Interviewer: The target is the Surface-adhesin protein E-like domain-containing protein from Pseudomonadota: MLCAVVLCVAAAAGGQPAAADGWFTLTGDRAETSKNLIEILPEPIGVDQRVLLDLRVSRDRERTSFRGQKYRSYYAKAVVDCTARRAWYLHLSYYAQPHWAGNVIAKEEYKEGEAEVRFKDMASEWSQRMVSAACKVRKLSG

The starting nanobody, numbered sequentially, is: QVQLVESGGGLVQVGGSLRLSCVVSGSDLSNDPVGWYRQAPGKRREMVADIFILGSTYYAGSVKGRFTISRDNAKKTSYLQMNNVKPEDTGVYYCRLGFFQPYWGQGTQVTVSS

Co-folded model of the target and the binder:
């Protein structure tokens, strides 16, 4: 079999960032609901070294939000301050199932400065890696 | 069925003002963030302004200080007040409801003439 065929299959098979919906996988595996998954869709707004970030997270087990909402996964809008290298949740939609399956079961909103984006019980570096990726990556206007 | 209808677009002179409206039907405006986006010919759709459920607002750097997003939940309407418009503000303006699975309007054309 030609080497190019193997490369094309391997390139198409897994960790390639060619998702049609534009989401970039920071960590995890879309085929695996029992592990943590973090994906981002950067939408640079160019304001004061700030980026509005679409963030979606599927946790390896049920978690409890800062306000007591039990969830398994969530979608969020966050603001990233690229100078301070901090990110803050603005709006979250929570799901009872992994991978954002089913219906939204709750929504929470925060002001900048209230709910810092940190991934509790994951390596602490992931929030900084998210910030780095968001500040380097620009979403193409749709 | 959720439907968003933008209006208020048209021709405006450089330095002038224009107010866009987005009327939402089939949903409760108060339960979701609202945004305004724009697309100029040959360019990608870009964020202009967002207003969140609690009232926080975010603006693209190119419009901050000139544009103001607001909403009236009782009238199910969002507004974009455009002041001191510039030629680069020309484009089709879209309103958006929600973030993850958003609803979009059909757009209203704004043309800034010198």
């Amino acid at each position: 079999m030609l080497c190019a065929v193997v490369l094309c299959v391997a390139a198409a098979a897994g960790g390639q960032p060619a998702a049609a919906d534009g989401w970039f996988t920071l960590t995890g595996d879309r085929a695996e609901t029992s592990k943590n998954l973090i994906e981002i869709l950067p939408e640079p707004i160019g304001v004061d070294q700030r980026v509005l970030l679409d963030l979606r997270v599927s946790r390896d087990r049920e978690r409890t939000s800062f306000r007591g909402q039990k969830y398994r996964s969530y979608y969020a809008k966050a603001v990233v301050d690229c100078t301070a290298r901090r990110a803050w949740y603005l709006h979250l939609s929570y799901y009872a199932q992994p991978h954002w399956a089913g219906n939204v079961i709750a929504k929470e909103e925060y002001k900048e400065g209230e709910a810092e984006v940190r991934f509790k019980d994951m390596a602490s570096e992931w929030s900084q890696r998210m910030v780095s990726a968001a500040c380097k990556v620009r979403k193409l206007s749709g | 069925q959720v439907q968003l209808v933008e209006s208020g677009g048209g021709l405006v002179q450089v330095g002038g003002s224009l107010r866009l409206s987005c009327v939402v039907s089939g949903s409760d405006l108060s339960n979701d963030p609202v945004g305004w986006y724009r697309q100029a010919p040959g360019k990608r759709r870009e964020m202009v302004a967002d207003i969140f459920i609690l009232g926080s607002t975010y603006y693209a750097g190119s419009v901050k200080g000139r544009f103001t997003i607001s909403r009236d939940n009782a009238k199910k309407t969002s507004y974009l007040q455009m002041n001191n418009v510039k030629p680069e503000d020309t484009g089709v303006y879209y309103c958006r409801l929600g973030f993850f699975q958003p609803y979009w309007g059909q757009g209203t054309q704004v043309t800034v003439s010198s």

All structures and binding outcomes here are computed rather than measured.

What does I53P+S56G do in the binder's CDR2?

Designer: The modelled interface improves, and this mutant becomes the reference. Ile53's packing and backbone hydrogen bond with target Glu109 give way to Pro53 resting against target His91 and Lys107. Gly56 makes a backbone hydrogen bond to Glu109, where serine only grazed target Lys111. The pose shifts, and binder Asp32 loses its salt bridge to Lys107. Rigid proline and flexible glycine may together reshape the loop to suit this strand.

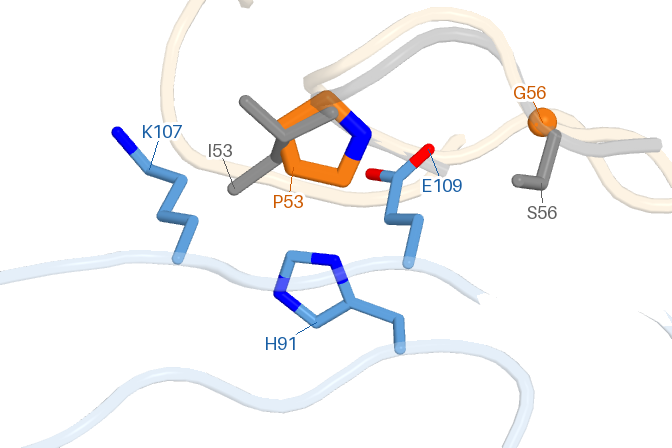
I53P+S56G near target His91, Lys107 and Glu109, with old side chains gray, new ones orange and target residues blue. The close-ups each come from a single predicted structure, whose polar contacts are dashed; the description keeps to bonds found in a majority of the models.

Interviewer: What about S30Y+F100Y?

Designer: Predicted affinity falls. In CDR1, Ser30 brushed target Lys107, while Tyr30 finds no lasting partner. In CDR3, Tyr100 keeps phenylalanine's contact with target Tyr75 but trades Trp23 for Tyr95. The binder shifts, and its Asn31 loses a hydrogen bond to Lys107, which may contribute.

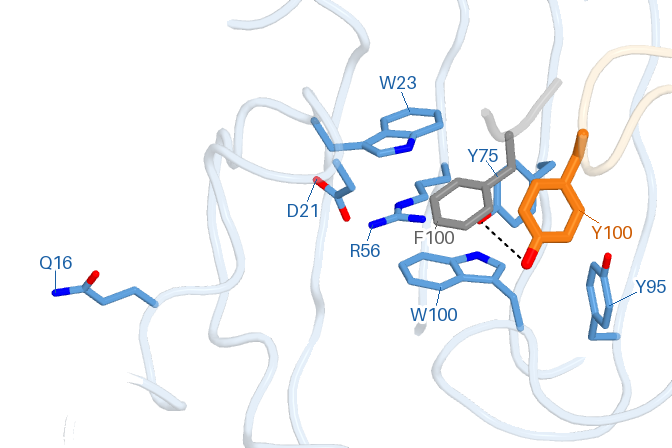
F100Y beside target Trp23, Tyr75 and Tyr95.

Interviewer: And L54K+F100G?

Designer: The pair is predicted to be harmful. Leu54 lay along target Lys107, Glu108 and Glu109. In a shifted pose, lysine holds only Glu109 and brings its positive charge near target Arg67. Gly100 lacks the ring that met target Trp23 and Tyr75. Both repulsion and lost packing are plausible costs.

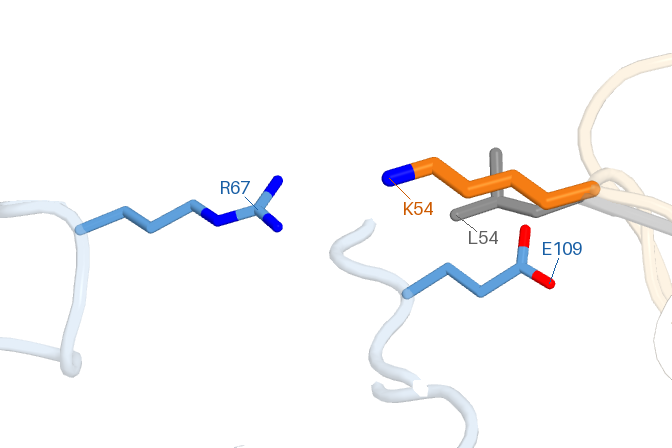
L54K with target Arg67 and Glu109, the old binder overlaid on the new pose.

Interviewer: How does Y58W+F99I fare?

Designer: The modelled interaction gets much weaker. Tyr58 in CDR2 covered a hydrophobic patch of target Leu52, Val79 and Leu90, and tryptophan misses Val79. In CDR3, Phe99 lay against target Lys77 and His91, whereas isoleucine meets Tyr75. Both replacements are hydrophobic, so shape probably matters here.

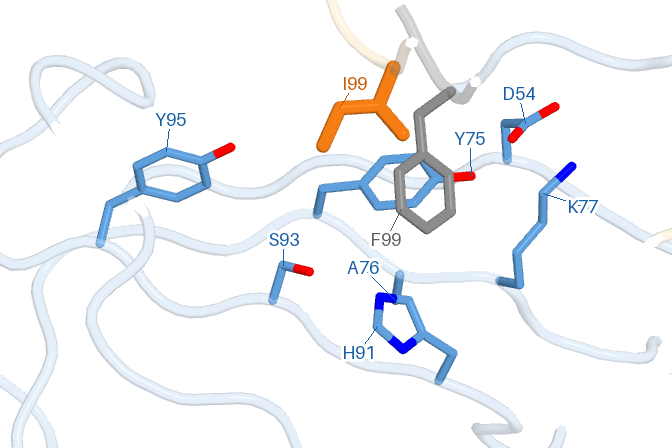
F99I among target Tyr75, Lys77 and His91.

Interviewer: What happens with F52D+F100K?

Designer: It is predicted to be severely damaging. The binder cannot be placed reliably, so its new contacts are unknown. Phe52 in CDR2 sat among target Lys77, Leu90, His91 and Glu109, and Phe100 against target Trp23 and Tyr75. Charged replacements presumably sacrifice that packing and are costly to bury.

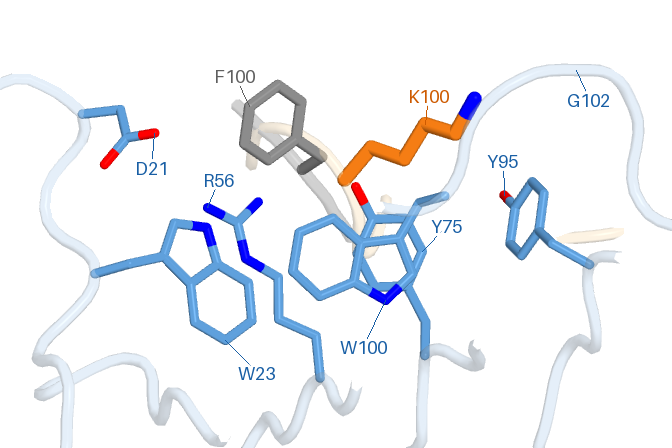
F100K with target Trp23, Arg56 and Tyr75.

Interviewer: What about G98T+F100H in CDR3?

Designer: Predicted affinity rises, and both changes join the reference. Gly98 had no stable partner, but threonine touches target Asp54 and hydrogen-bonds to it. His100 replaces phenylalanine's packing against target Trp23 and Tyr75 with a backbone hydrogen bond to Trp23. Binder Asn31 also reaches target Val104, though binder Phe99 leaves target Lys77 and His91. The new polar contacts may outweigh the lost packing, but neither change can take sole credit.

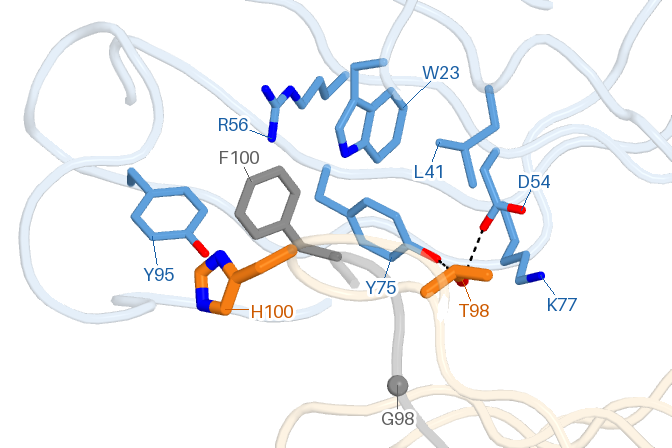
G98T+F100H with target Trp23, Asp54 and Tyr75.

Interviewer: And G56S+T98G?

Designer: The modelled interface deteriorates. Restoring these starting residues removes the backbone hydrogen bond from position 56 to target Glu109 and threonine's bond to target Asp54. Neither restored residue finds a steady partner, and the pose moves. This suggests that at least one of Gly56 and Thr98 contributes to the earlier gains.

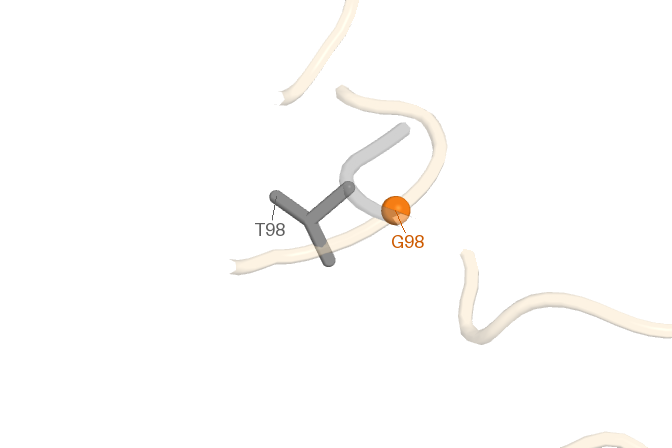
T98G, with the old binder overlaid on the new pose and no target residue near enough to draw.

Interviewer: What does P33E+Y59H do?

Designer: The modelled interaction gets weaker. Pro33 in CDR1 rested against target Tyr75 and Lys77. Glutamate forms a salt bridge with Lys77, but loses Tyr75 and sits near the target's negative Asp54, which may cancel the benefit. Binder position 59 makes no lasting contact with either side chain.

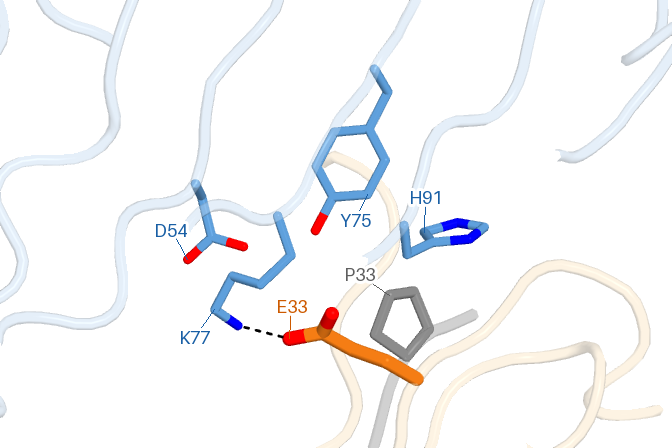
P33E near target Asp54, Tyr75 and Lys77.

Interviewer: How about P53Y+G56R?

Designer: Predicted affinity falls sharply. Tyr53 gives up proline's contacts with target His91 and Lys107 and only skims Glu109. Arg56 reaches target Lys111 but loses the backbone bond to Glu109. The binder shifts, and its Ser30 and Asn31 lose their hydrogen bonds to Lys107. This loop may have little room for bulk.

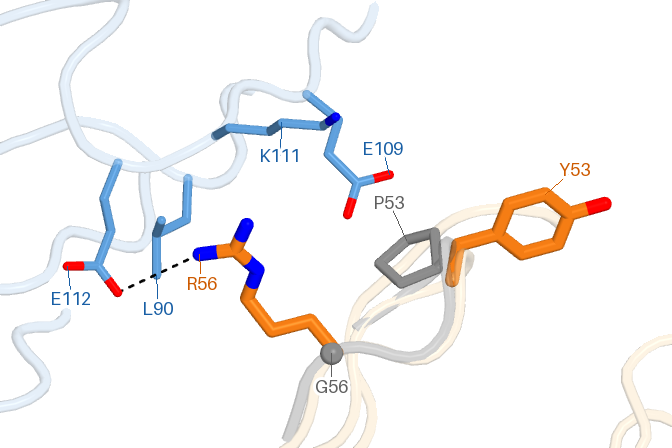
P53Y+G56R near target Glu109 and Lys111, the old binder overlaid on the new pose.

Interviewer: What comes of N31W+Y58N?

Designer: It is predicted to be very harmful, and no dependable binding arrangement emerges. Asn31 touched target Val104 and hydrogen-bonded to Lys107, while Tyr58 covered target Leu52, Val79 and Leu90. Tryptophan lacks asparagine's side-chain acceptor, and a small polar asparagine seems a poor cover for that hydrophobic patch.

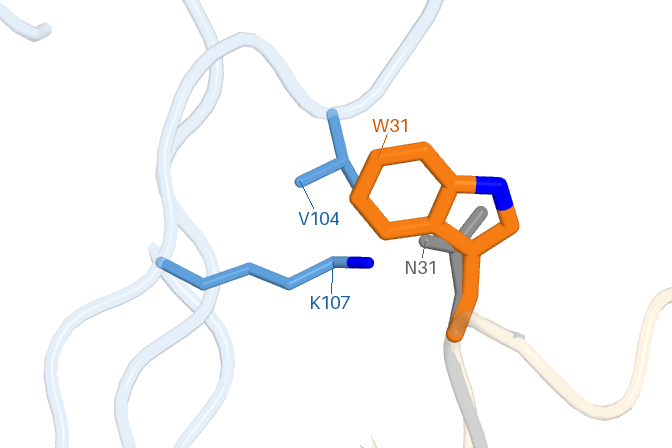
N31W beside target Val104 and Lys107, the mutant overlaid on the earlier pose.

Interviewer: And N31W+L54E?

Designer: The modelled interface deteriorates badly. Trp31 lies against target Lys107 and bonds to it through the backbone, but asparagine's hydrogen bond and its contact with target Val104 are gone. Glu54 loses leucine's backbone bond and much of its packing, and puts a negative charge beside target Glu109. Both charges tried at position 54 meet a like charge, although neither is tested alone.

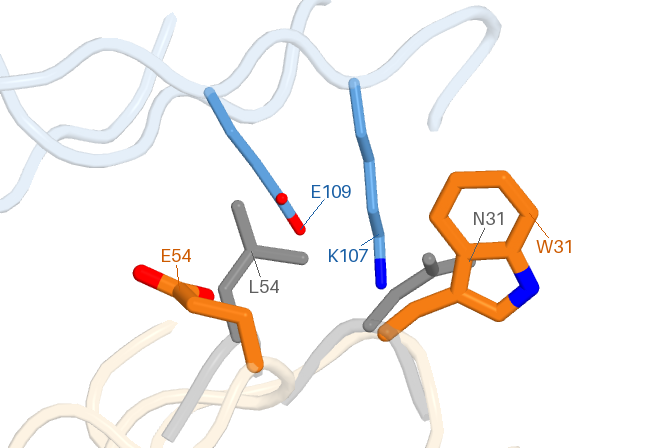
N31W+L54E with target Lys107 and Glu109, the old binder overlaid on the new pose.

Interviewer: What does F52E+G56A give?

Designer: A much weaker modelled interaction. Glu52 still touches target Lys77 and Leu90, but loses the ring's contacts with His91 and Glu109. Ala56 lacks glycine's backbone bond to Glu109, and as the pose shifts, binder Ser30 and Asn31 lose their bonds to target Lys107. Even a methyl group may disturb the loop, though losing the ring could explain the result too.

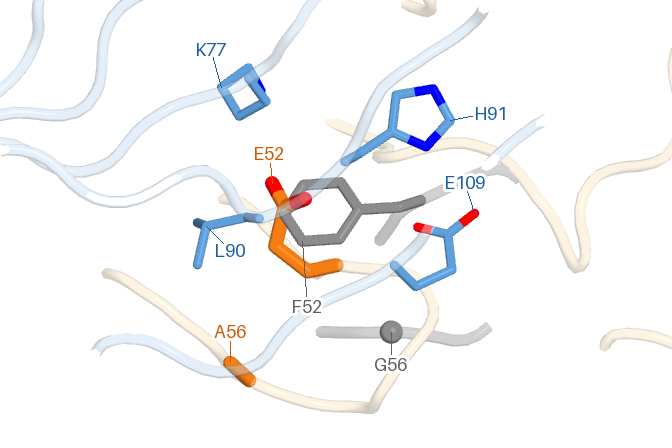
F52E+G56A among target Lys77, Leu90, His91 and Glu109.

Interviewer: How does P33S+Q101E compare?

Designer: Predicted affinity falls. Ser33 only grazes target Lys77, where proline met both it and Tyr75. In CDR3, Gln101 touched target Asp21, and glutamate loses that contact, perhaps because the acids repel. Binder Gly55 also loses its backbone bond to target Glu109.

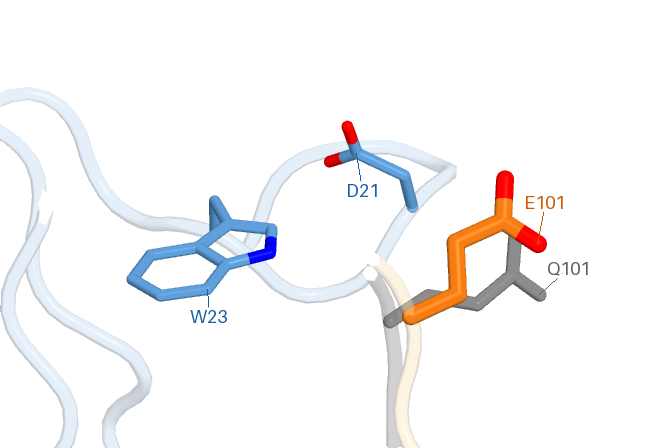
Q101E near target Asp21 and Trp23.

Interviewer: What about F52I+G56R?

Designer: This mutant is predicted to be highly damaging. Of phenylalanine's target partners, Ile52 retains only Glu109. Arg56 hydrogen-bonds to the backbone of target Leu90 and Tyr110, replacing glycine's bond to Glu109, while binder Pro53 and Leu54 come away from target Lys107. The new bonds apparently cannot repay those losses.

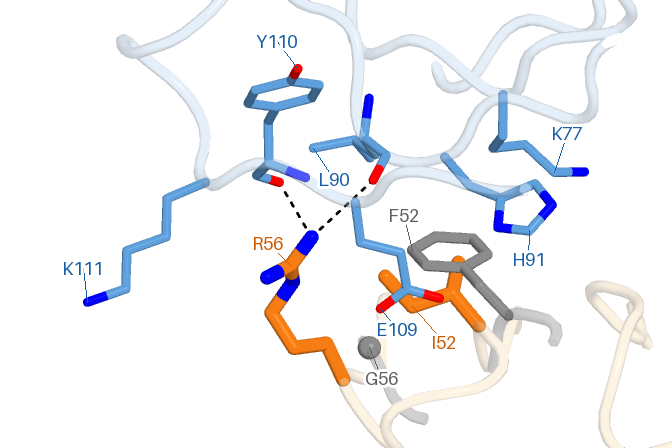
F52I+G56R with target Lys77, Leu90, His91, Glu109 and Tyr110.

Interviewer: And L54F+Y58V?

Designer: Predicted affinity falls steeply. Phe54 preserves most of leucine's contacts, missing target Glu108. Val58 hardly reaches target Leu90 and leaves Leu52 and Val79, which tyrosine covered. Shortening position 58 looks the likelier cause, though binder Gly55 also loses its bond to target Glu109.

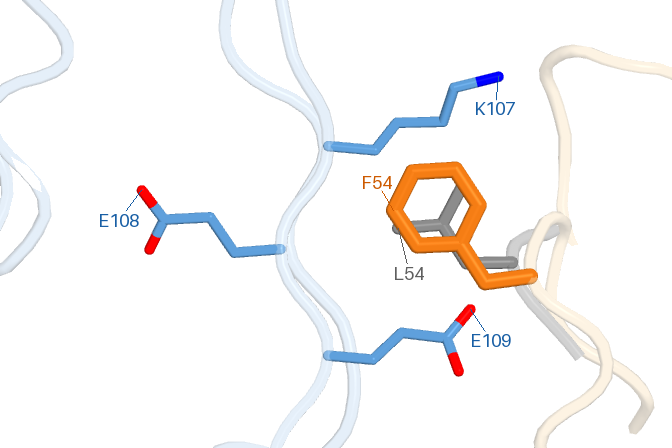
L54F beside target Lys107, Glu108 and Glu109.

Interviewer: What happens with P33T+P102S?

Designer: It is predicted to be advantageous and becomes the reference. Thr33 keeps proline's contact with target Lys77 but not Tyr75, and Ser102 in CDR3 gives up target Leu41. Those losses do not explain the gain, which may arise nearby: binder Thr98 now hydrogen-bonds to Lys77, and binder His100 bonds to target Arg56 and leans on Tyr75. Against that, binder Asp50 and Arg96 lose salt bridges to target Lys77 and Asp54, respectively.

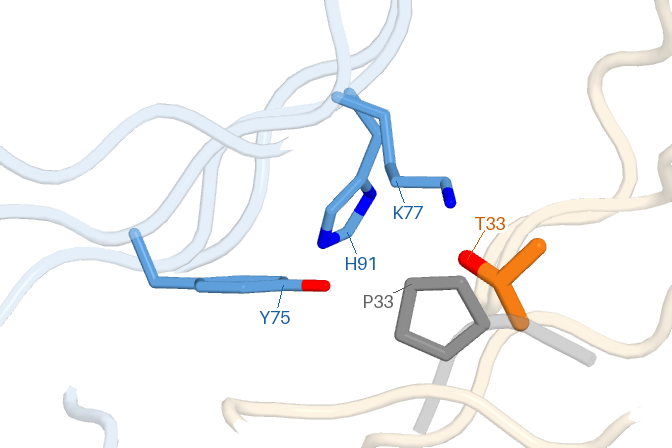
P33T near target Tyr75, Lys77 and His91.

Interviewer: What does F52Y+G55E do?

Designer: The modelled interface deteriorates greatly. In a shifted pose, Tyr52 keeps target Lys77 and His91 and gains Tyr75, but leaves Leu90 and Glu109. Glu55 loses glycine's backbone bond to Glu109 and merely brushes target Lys107. Either the added hydroxyl or a side chain at position 55 could displace CDR2.

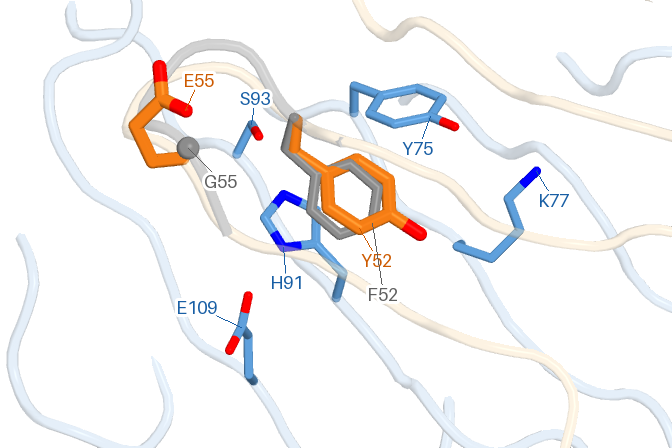
F52Y+G55E with target Tyr75, Lys77, His91 and Glu109, the old binder overlaid on the new pose.

Interviewer: Which design is best overall?

Designer: The one carrying P33T+I53P+S56G+G98T+F100H+P102S, whose predicted binding is far better than the start's: QVQLVESGGGLVQVGGSLRLSCVVSGSDLSNDTVGWYRQAPGKRREMVADIFPLGGTYYAGSVKGRFTISRDNAKKTSYLQMNNVKPEDTGVYYCRLTFHQSYWGQGTQVTVSS

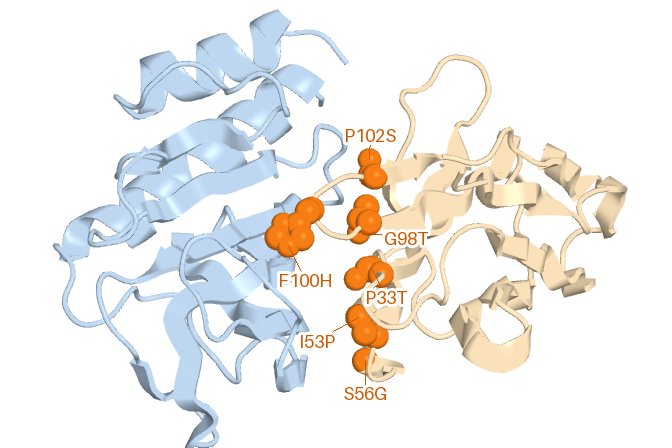
The whole final complex, with the target pale blue, the binder pale orange and side chains that differ from the start as orange spheres.

Interviewer: What does this target want from a binder?

Designer: The predictions favor an interface built around CDR2. They prefer aromatic Phe52 among target Lys77, Leu90, His91 and Glu109, and Tyr58 over target Leu52, Val79 and Leu90. Between these, compact Pro53, nonpolar Leu54, and Gly55 and Gly56 follow the target strand from Lys107 to Glu109, with backbone hydrogen bonds to Glu109.

Around that core they favor modestly sized polar side chains: binder Asn31 at target Lys107, binder Thr33 and Thr98 at target Lys77, and binder His100 among target Trp23, Arg56, Tyr75 and Tyr95.

They disfavor replacing the binder's rings at 52 and 58, even with other aromatics, adding side chains at 55 or 56, placing large aromatics at 31 or 53, and putting charges near like charges at 33 or 54. Because every mutant pairs two changes, these preferences for single positions remain inferences.